# Designing a minibinder against a basic patch on L-dopachrome isomerase

An arginine late in the target's chain is the residue to look at first. It sits on a helix, and the starting binder meets it in several ways: a tyrosine side chain hydrogen-bonds to its backbone, other side chains pack against it, and one of the binder's own arginines comes close to it. The target is L-dopachrome isomerase from Valvatida, and the binder is a 75-residue helical minibinder. Everything here, structures and outcomes alike, is computed: a model scores how well each predicted complex holds together, and nothing is measured.

Target sequence: MPILEIQTNLNADALPSDFCVKLVEMSASIFKRPKHAMLVALSTDERLYAGVDGTDPVFLMRVINADAFEDADENRQTIKALSDFLSGEIGVPEKSIRIILVNAPSTCVGISEGLLADVIQERQRASNTKPPSQE

Starting binder: SEELDKLVKKLLDDLYDVMEKTDEPDSFASDLYDMRSPGDLYDIIDKYNIPDKFKKMPDELGDEWYNVLVYLVLT

Modelled complex:
């Protein structure tokens, strides 16, 4: 269940009207998850200070996912794919793009059924638990 | 192990490929999210006419393939 948080100092009109739709499609393919499992939080017109006079365009992207991003080789590929997509869709140089991959341990993630770590354990087979009450 | 990690990654890639090729990808993804037992997984395989390579997954991953799918679906 990846969360894609974007903050930019660009105006909303500088982004393609289908930007979030295309981002969901591309990120679902990268993470091998259904499109409806993506959550995009887009914030434009942010007060972001970058460059010599503080006016350089900035795209700050955080990708948050549970028990993820532990393999640096995979992370290099993910960051490259996201950076290439952003630069191609928006038309800004790659130096304007900053991507942070954030592991949220499943012990720190809450969903409607409860703590994600507990939900995973409950759904997994009894061979990983001691089920004396099931007799 | 590195060999088990490669099989898990292959499973994820194959599952995504099935989802993209089925006539009802949202229904497929929802059924996987809602599964509660290995029996539910076998029902899903039958319902969506899943390719033969998925029918071999229990042999490659052994008894843990359902547990791996649960983990992949929830994360």

That arginine is the target's R123. Around it lie a basic stretch (K32, R33, K35) interrupted by P34, and the acids D67, E70, E74 and E113. The binder brings helix 1 to the basic stretch and helix 5 to R123. Each round below changes the best design so far, which I call the baseline.

## 1. M19S and L72A

Both substitutions shorten hydrophobic side chains on the binder. M19, on helix 1, packs on the target's P34. L72, on helix 5, hydrogen-bonds to R33 through its backbone.

With both in place the design is less likely to bind, by the model, so the baseline stays. S19 has no lasting contact with the target, while A72 keeps the backbone hydrogen bond. The pose also shifts, and the binder's L12 loses its packing on K32. A small polar serine probably can't replace methionine's greasy contact with P34, but the pair doesn't show which substitution costs more.

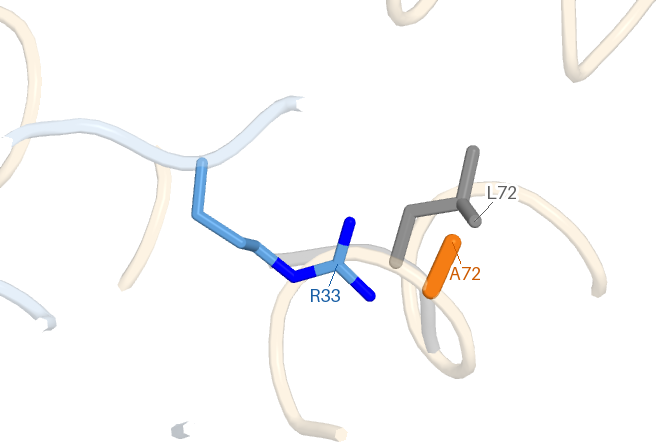
Close-up of L72A beside the target's R33, with the old side chain in gray, the new one in orange and the target in blue. The close-ups each come from a single predicted structure, whose polar contacts are dashed; some don't hold up in repeat predictions, and the text doesn't count them.

## 2. L12M and R36S

L12 sits on helix 1 and packs on the target's K32. R36 is in a binder loop, where it forms a salt bridge with E113 and packs on R123, despite the like charge there.

The model rates this pair less likely to bind, and the baseline is kept. M12 still packs on K32, but S36 makes only slight contact with R123 and A126. Serine has no charge to pair with E113, which may explain the drop, though the two substitutions aren't separated.

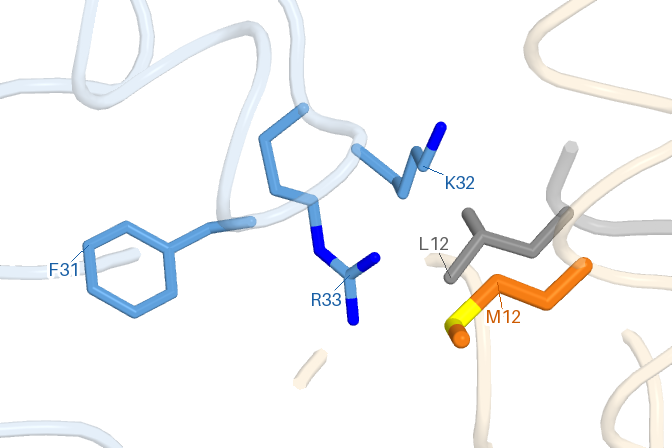
Close-up of L12M, with the target's F31, K32 and R33.

## 3. Y16L

Y16, on the binder's helix 1, lies against the target's A28, S29 and K32. This substitution swaps its aromatic ring for a smaller aliphatic side chain.

By the model, the leucine version is less likely to bind, and the baseline doesn't change. L16 holds on to K32 but no longer packs on A28 or S29. Over on helix 5, L74 also loses its contact with V119. The likely reason is leucine's smaller size, which covers less of the target.

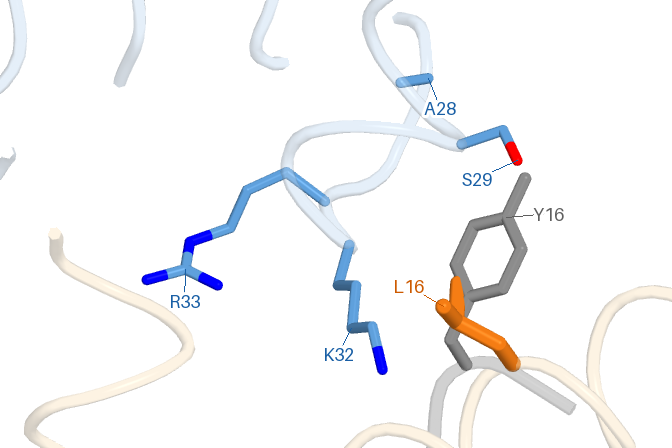
Close-up of Y16L, with the target's A28, S29, K32 and R33.

## 4. R36D and D63Y

R36 is back as the loop residue that pairs with E113 and packs on R123. Here it becomes an acid. D63, on helix 5, has no lasting contact with the target, and it becomes a tyrosine.

This double substitution is far less likely to bind, by the model; the baseline stands. The predicted complex is too uncertain for its new contacts to be read. An acid at 36 would face E113 with like charge instead of pairing with it, a plausible problem, but D63Y may contribute too.

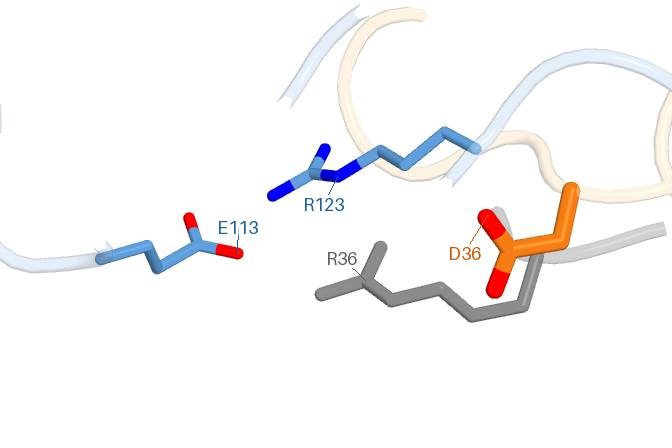
Close-up of R36D, laid onto the earlier design's pose, with the target's E113 and R123.

## 5. Y71W

On helix 5, Y71 hydrogen-bonds to the target's D67 and packs on D67 and I120. Tryptophan is also aromatic, but larger.

The model finds the tryptophan version about as likely to bind, so the baseline is left alone. W71 still packs on D67 and I120, while the hydrogen bond to D67 is gone. The broad aromatic surface may make up for that loss.

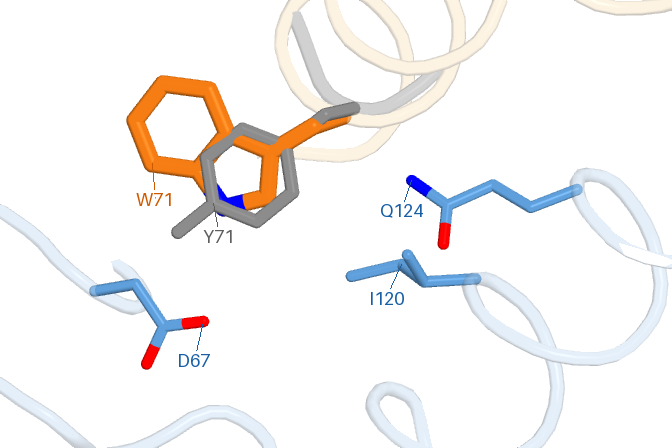
Close-up of Y71W, with the target's D67, I120 and Q124.

## 6. D63W

This round tests position 63 by itself. D63 has no steady partner on the target, and tryptophan replaces its small acid with a large aromatic side chain.

The result is less likely to bind, by the model, and isn't carried forward. That comes despite new contacts: W63 packs on S127, K130, P131 and P132, the binder's Y42 reaches P132, and D13 forms a salt bridge with K32. On the other side, K9 loses its salt bridge with E74. That lost charge pair may be part of the cost, but the contacts don't settle it.

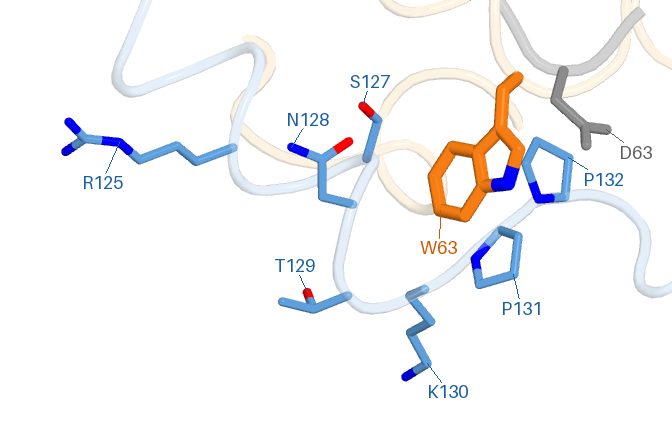
Close-up of D63W, with the target's R125, S127, N128, T129, K130, P131 and P132.

## 7. R36V and E64I

R36 still has its salt bridge with E113 and its packing on R123. Valine would remove the charge. E64, on helix 5, has no steady contact with the target and becomes isoleucine.

Together they leave the design far less likely to bind, by the model, and the baseline is unchanged. No trustworthy placement emerges, so there are no new contacts to interpret. Valine can't form a salt bridge with E113, which probably hurts, but E64I can't be ruled out as a cause.

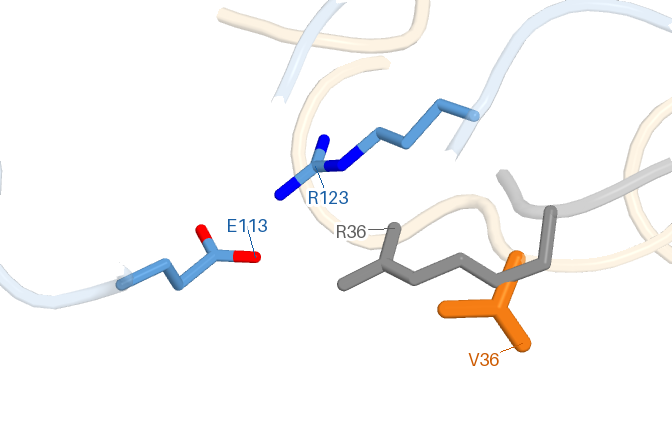
Close-up of R36V, laid onto the earlier design's pose, with the target's E113 and R123.

## 8. L12I and Y16N

These two are neighbors on helix 1. L12 packs on K32, and Y16 covers A28, S29 and K32.

By the model's estimate the pair is far less likely to bind, so both are dropped. I12 packs on K32 and R33, but N16 only grazes A28, R33, P34 and K35. The pose shifts: M19 and A29 move from P34 to H36, E20 picks up a salt bridge with K35, and K9 loses its pairing with E74. Asparagine is small and polar, so it probably can't replace the tyrosine's packing, though L12I may share the blame.

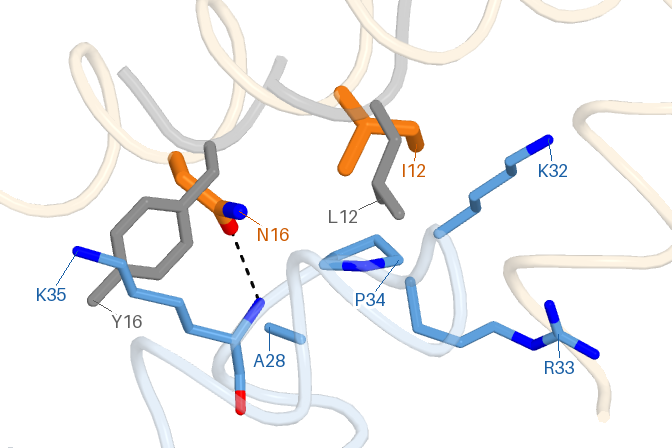
Close-up of Y16N and L12I, with the old binder laid onto the new pose and the target's A28, K32, R33, P34 and K35.

## 9. Y66L

Y66, on helix 5, uses its side chain to hydrogen-bond to the backbone of R123. Leucine is hydrophobic.

This single substitution makes the design far less likely to bind, by the model, and the baseline stays put. The binder's position becomes too uncertain to read contacts from. Leucine's side chain can't hydrogen-bond, so losing that link to R123 is the likely reason.

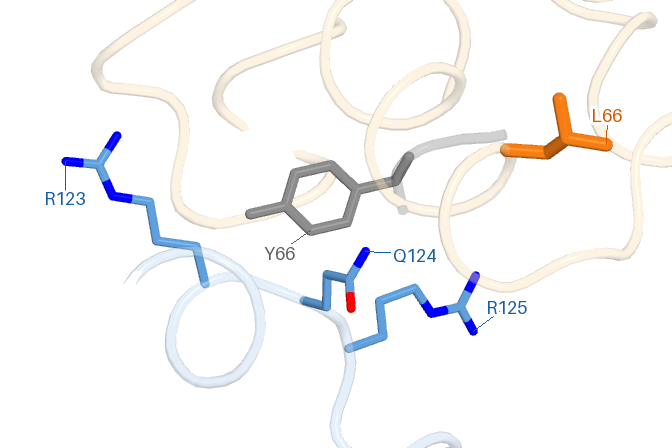
Close-up of Y66L, laid onto the earlier design's pose, with the target's R123, Q124 and R125.

## 10. A29M and V68S

A29, on helix 2, touches the target's P34. V68, on helix 5, has no steady contact. The first substitution adds a long hydrophobic side chain, and the second swaps a hydrophobic residue for a polar one.

The model considers this version more likely to bind, and it becomes the new baseline. M29 packs on K32, R33 and P34, while S68 still touches nothing. As the pose shifts, D13 and D17 form salt bridges with K32, and D26 hydrogen-bonds to the backbone of K35. L12, M19 and L74 each lose a contact. Methionine's extra reach may help, but V68S hasn't been tested apart from it.

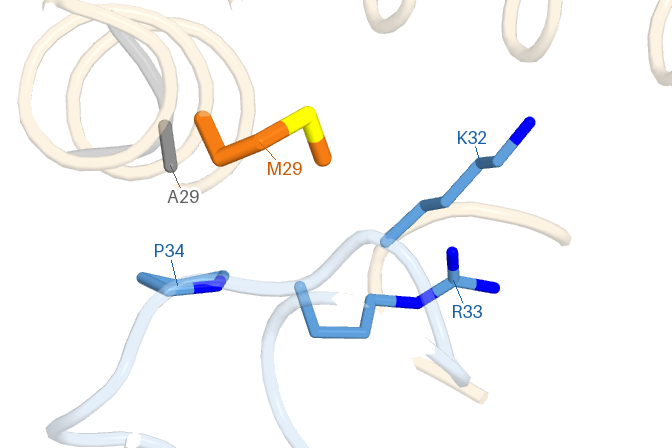
Close-up of A29M, with the old binder laid onto the new pose and the target's K32, R33 and P34.

## 11. D23G

D23 lies in a binder loop, with no steady contact to the target. Glycine removes its charge and its side chain.

Again the design is more likely to bind, by the model, and D23G joins the baseline. G23 touches nothing either. Elsewhere, V70 now packs on I120 and T75 on D67, while D13 packs on K32 but gives up its salt bridge there. These changes are indirect, and they don't explain the gain.

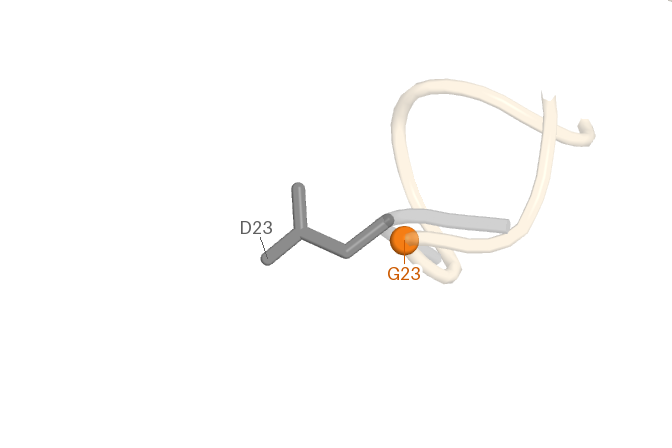
Close-up of D23G, where no target residue is near enough to be drawn.

## 12. D5E and D59N

D5 on helix 1 and D59 on helix 4 both lack steady contacts with the target. One substitution lengthens an acid; the other neutralizes one.

The model sees the pair as about as likely to bind, so the baseline is retained. Neither new residue gains a lasting contact, and V70 loses its packing on I120. With both sites away from the interface, a small effect is unsurprising.

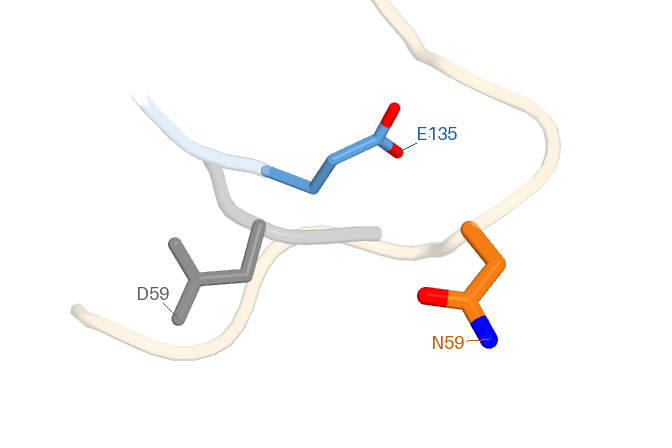
Close-up of D59N, with the old binder laid onto the new pose and the target's E135.

## 13. D14E and L69I

D14, on helix 1, and L69, on helix 5, have no steady contact with the target. Both substitutions are conservative: acid for acid, aliphatic for aliphatic.

There is no real change: the design is about as likely to bind, by the model, and the baseline remains. E14 and I69 stay clear of the target as well, which fits such mild swaps.

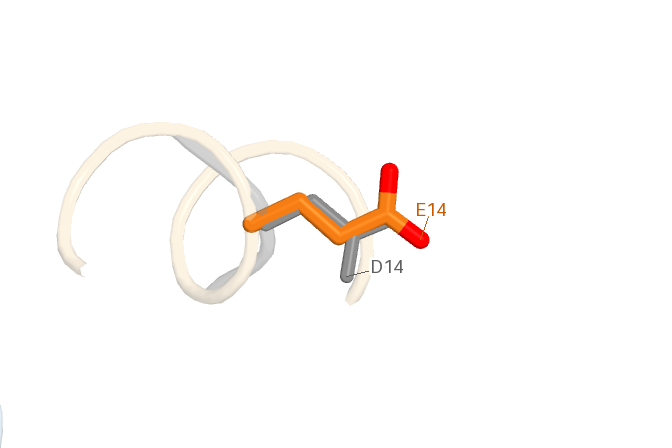
Close-up of D14E, with no target residue near enough to be drawn.

## 14. Y33A

In the current baseline, Y33 on helix 2 packs on the target's M1, P34, H36 and A37. Its backbone also hydrogen-bonds to R123. Alanine removes nearly the whole side chain.

Even so, the model puts it at about as likely to bind, and the baseline keeps its tyrosine. A33 loses the packing but keeps the backbone hydrogen bond. D26 gains a salt bridge with K35, while V70 and T75 lose contacts with I120 and D67. The surviving backbone link may be what matters most here.

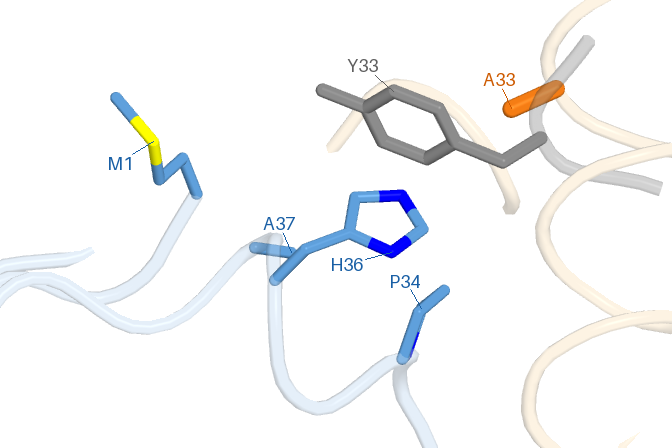
Close-up of Y33A, with the target's M1, P34, H36 and A37.

## 15. E20N and T75N

E20, on helix 1, hydrogen-bonds to the target's S29. T75, at the binder's C-terminus, packs on A66 and D67, and its backbone hydrogen-bonds to N65.

The pair is less likely to bind, by the model, and is set aside. N20 has no lasting contact. N75 packs on A66 only, and its backbone hydrogen bonds now go to M1 and R33. D13 regains a salt bridge with K32 as D17 loses its own, and V70 leaves I120. Asparagine is shorter than glutamate, so the lost contact with S29 may matter, but T75N is confounded with it.

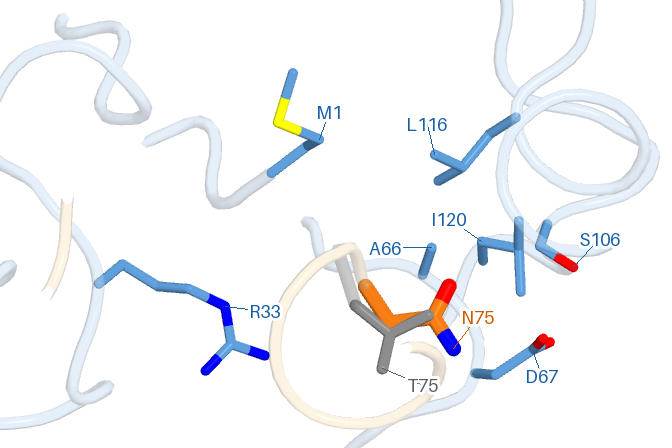
Close-up of T75N, with the target's M1, R33, A66, D67, S106, L116 and I120.

## 16. Y33L and D63E

Y33 still packs on M1, P34, H36 and A37, with its backbone bonded to R123. D63 now makes slight contact with S127.

By the model, this version is about as likely to bind, so nothing is carried forward. L33 packs on P34 alone but keeps the backbone hydrogen bond. E63 has no steady contact, and V70 loses I120. As with alanine, the backbone link at 33 may compensate for the smaller side chain.

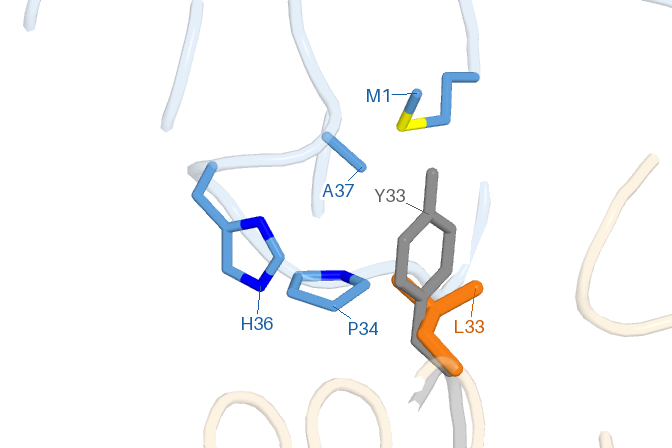
Close-up of Y33L, with the target's M1, P34, H36 and A37.

## 17. Y33M and M35E

Position 33 changes once more, from the same tyrosine with the same contacts. M35, in the neighboring loop, makes only slight contact with R123 and becomes an acid.

This combination is far less likely to bind, by the model, and the baseline holds. The pose can't be trusted, so the new contacts are unknown. Since alanine and leucine are tolerated at 33, suspicion leans toward M35E. Still, the old contacts don't explain such a large drop.

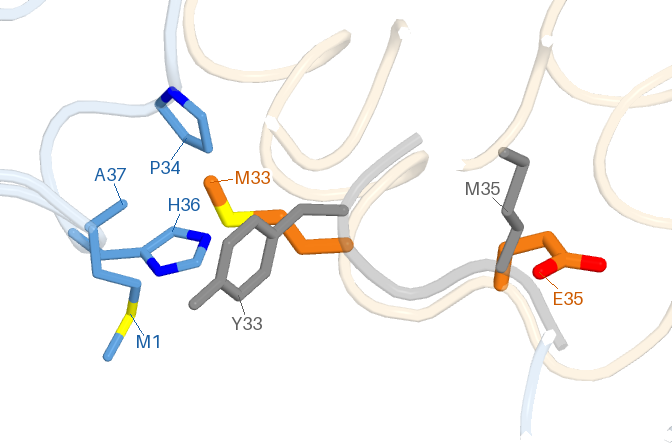
Close-up of Y33M and M35E, laid onto the earlier design's pose, with the target's M1, P34, H36 and A37.

## 18. W65F and L69I

Both residues are on helix 5, and neither has a steady contact with the target. W65F trades one aromatic for a smaller one; L69I returns from round 13.

The model now rates the design more likely to bind, and both substitutions enter the baseline. F65 and I69 still don't touch the target, but V70 gains packing on R123. Less favorably, E2 comes near E70, an acid beside an acid. L69I made little difference alongside D14E, which hints at W65F, but the contacts don't prove it.

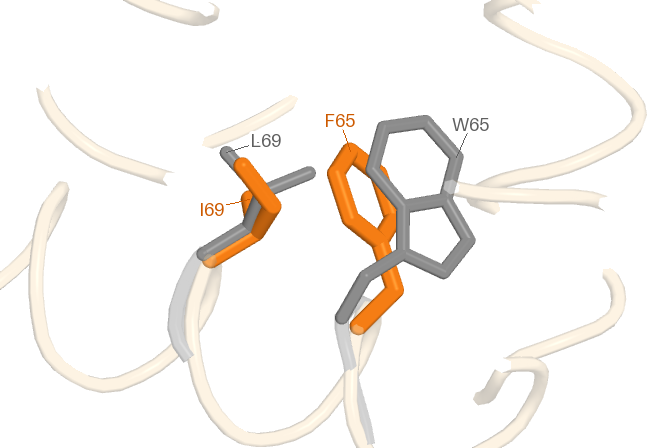
Close-up of W65F and L69I, with no target residue near enough to be drawn.

## The final design

The last baseline is the best overall. It carries A29M, V68S, D23G, W65F and L69I, and is far more likely to bind than the starting design, by the model.

Final binder: SEELDKLVKKLLDDLYDVMEKTGEPDSFMSDLYDMRSPGDLYDIIDKYNIPDKFKKMPDELGDEFYNSIVYLVLT

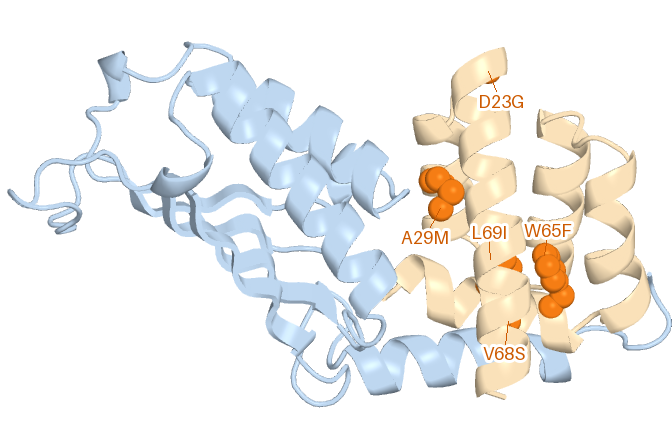
The whole final complex, with the target in pale blue, the binder in pale orange and the side chains that differ from the start as orange spheres.

## What this target wants from a binder

The predictions favor a tyrosine at 66, whose side chain hydrogen-bonds to the backbone of R123; leucine there is costly on its own. They also favor a positive charge at 36 to face E113. Serine, aspartate and valine all do worse there, though always with a second substitution.

Against the target's basic stretch, helix 1 seems to need a broad aromatic at 16, since leucine alone is worse and asparagine does badly in a pair. Acids at 13, 17 and 20 suit K32 and S29. A long hydrophobic side chain at 29 looks useful against R33 and P34, with the caveat that it arrived with V68S. M19 may be worth keeping, but its only test was also a pair.

At 71, tyrosine and tryptophan serve about equally well, so an aromatic looks sufficient. Position 33 tolerates alanine, and leucine alongside D63E, as long as its backbone still reaches R123.

The predictions advise against a bulky tryptophan at 63, even though it gains contacts, and suggest caution with an acid at 35. Finally, D23G and the W65F/L69I pair show that residues without target contacts can still shift the predicted outcome, for reasons the contacts leave open.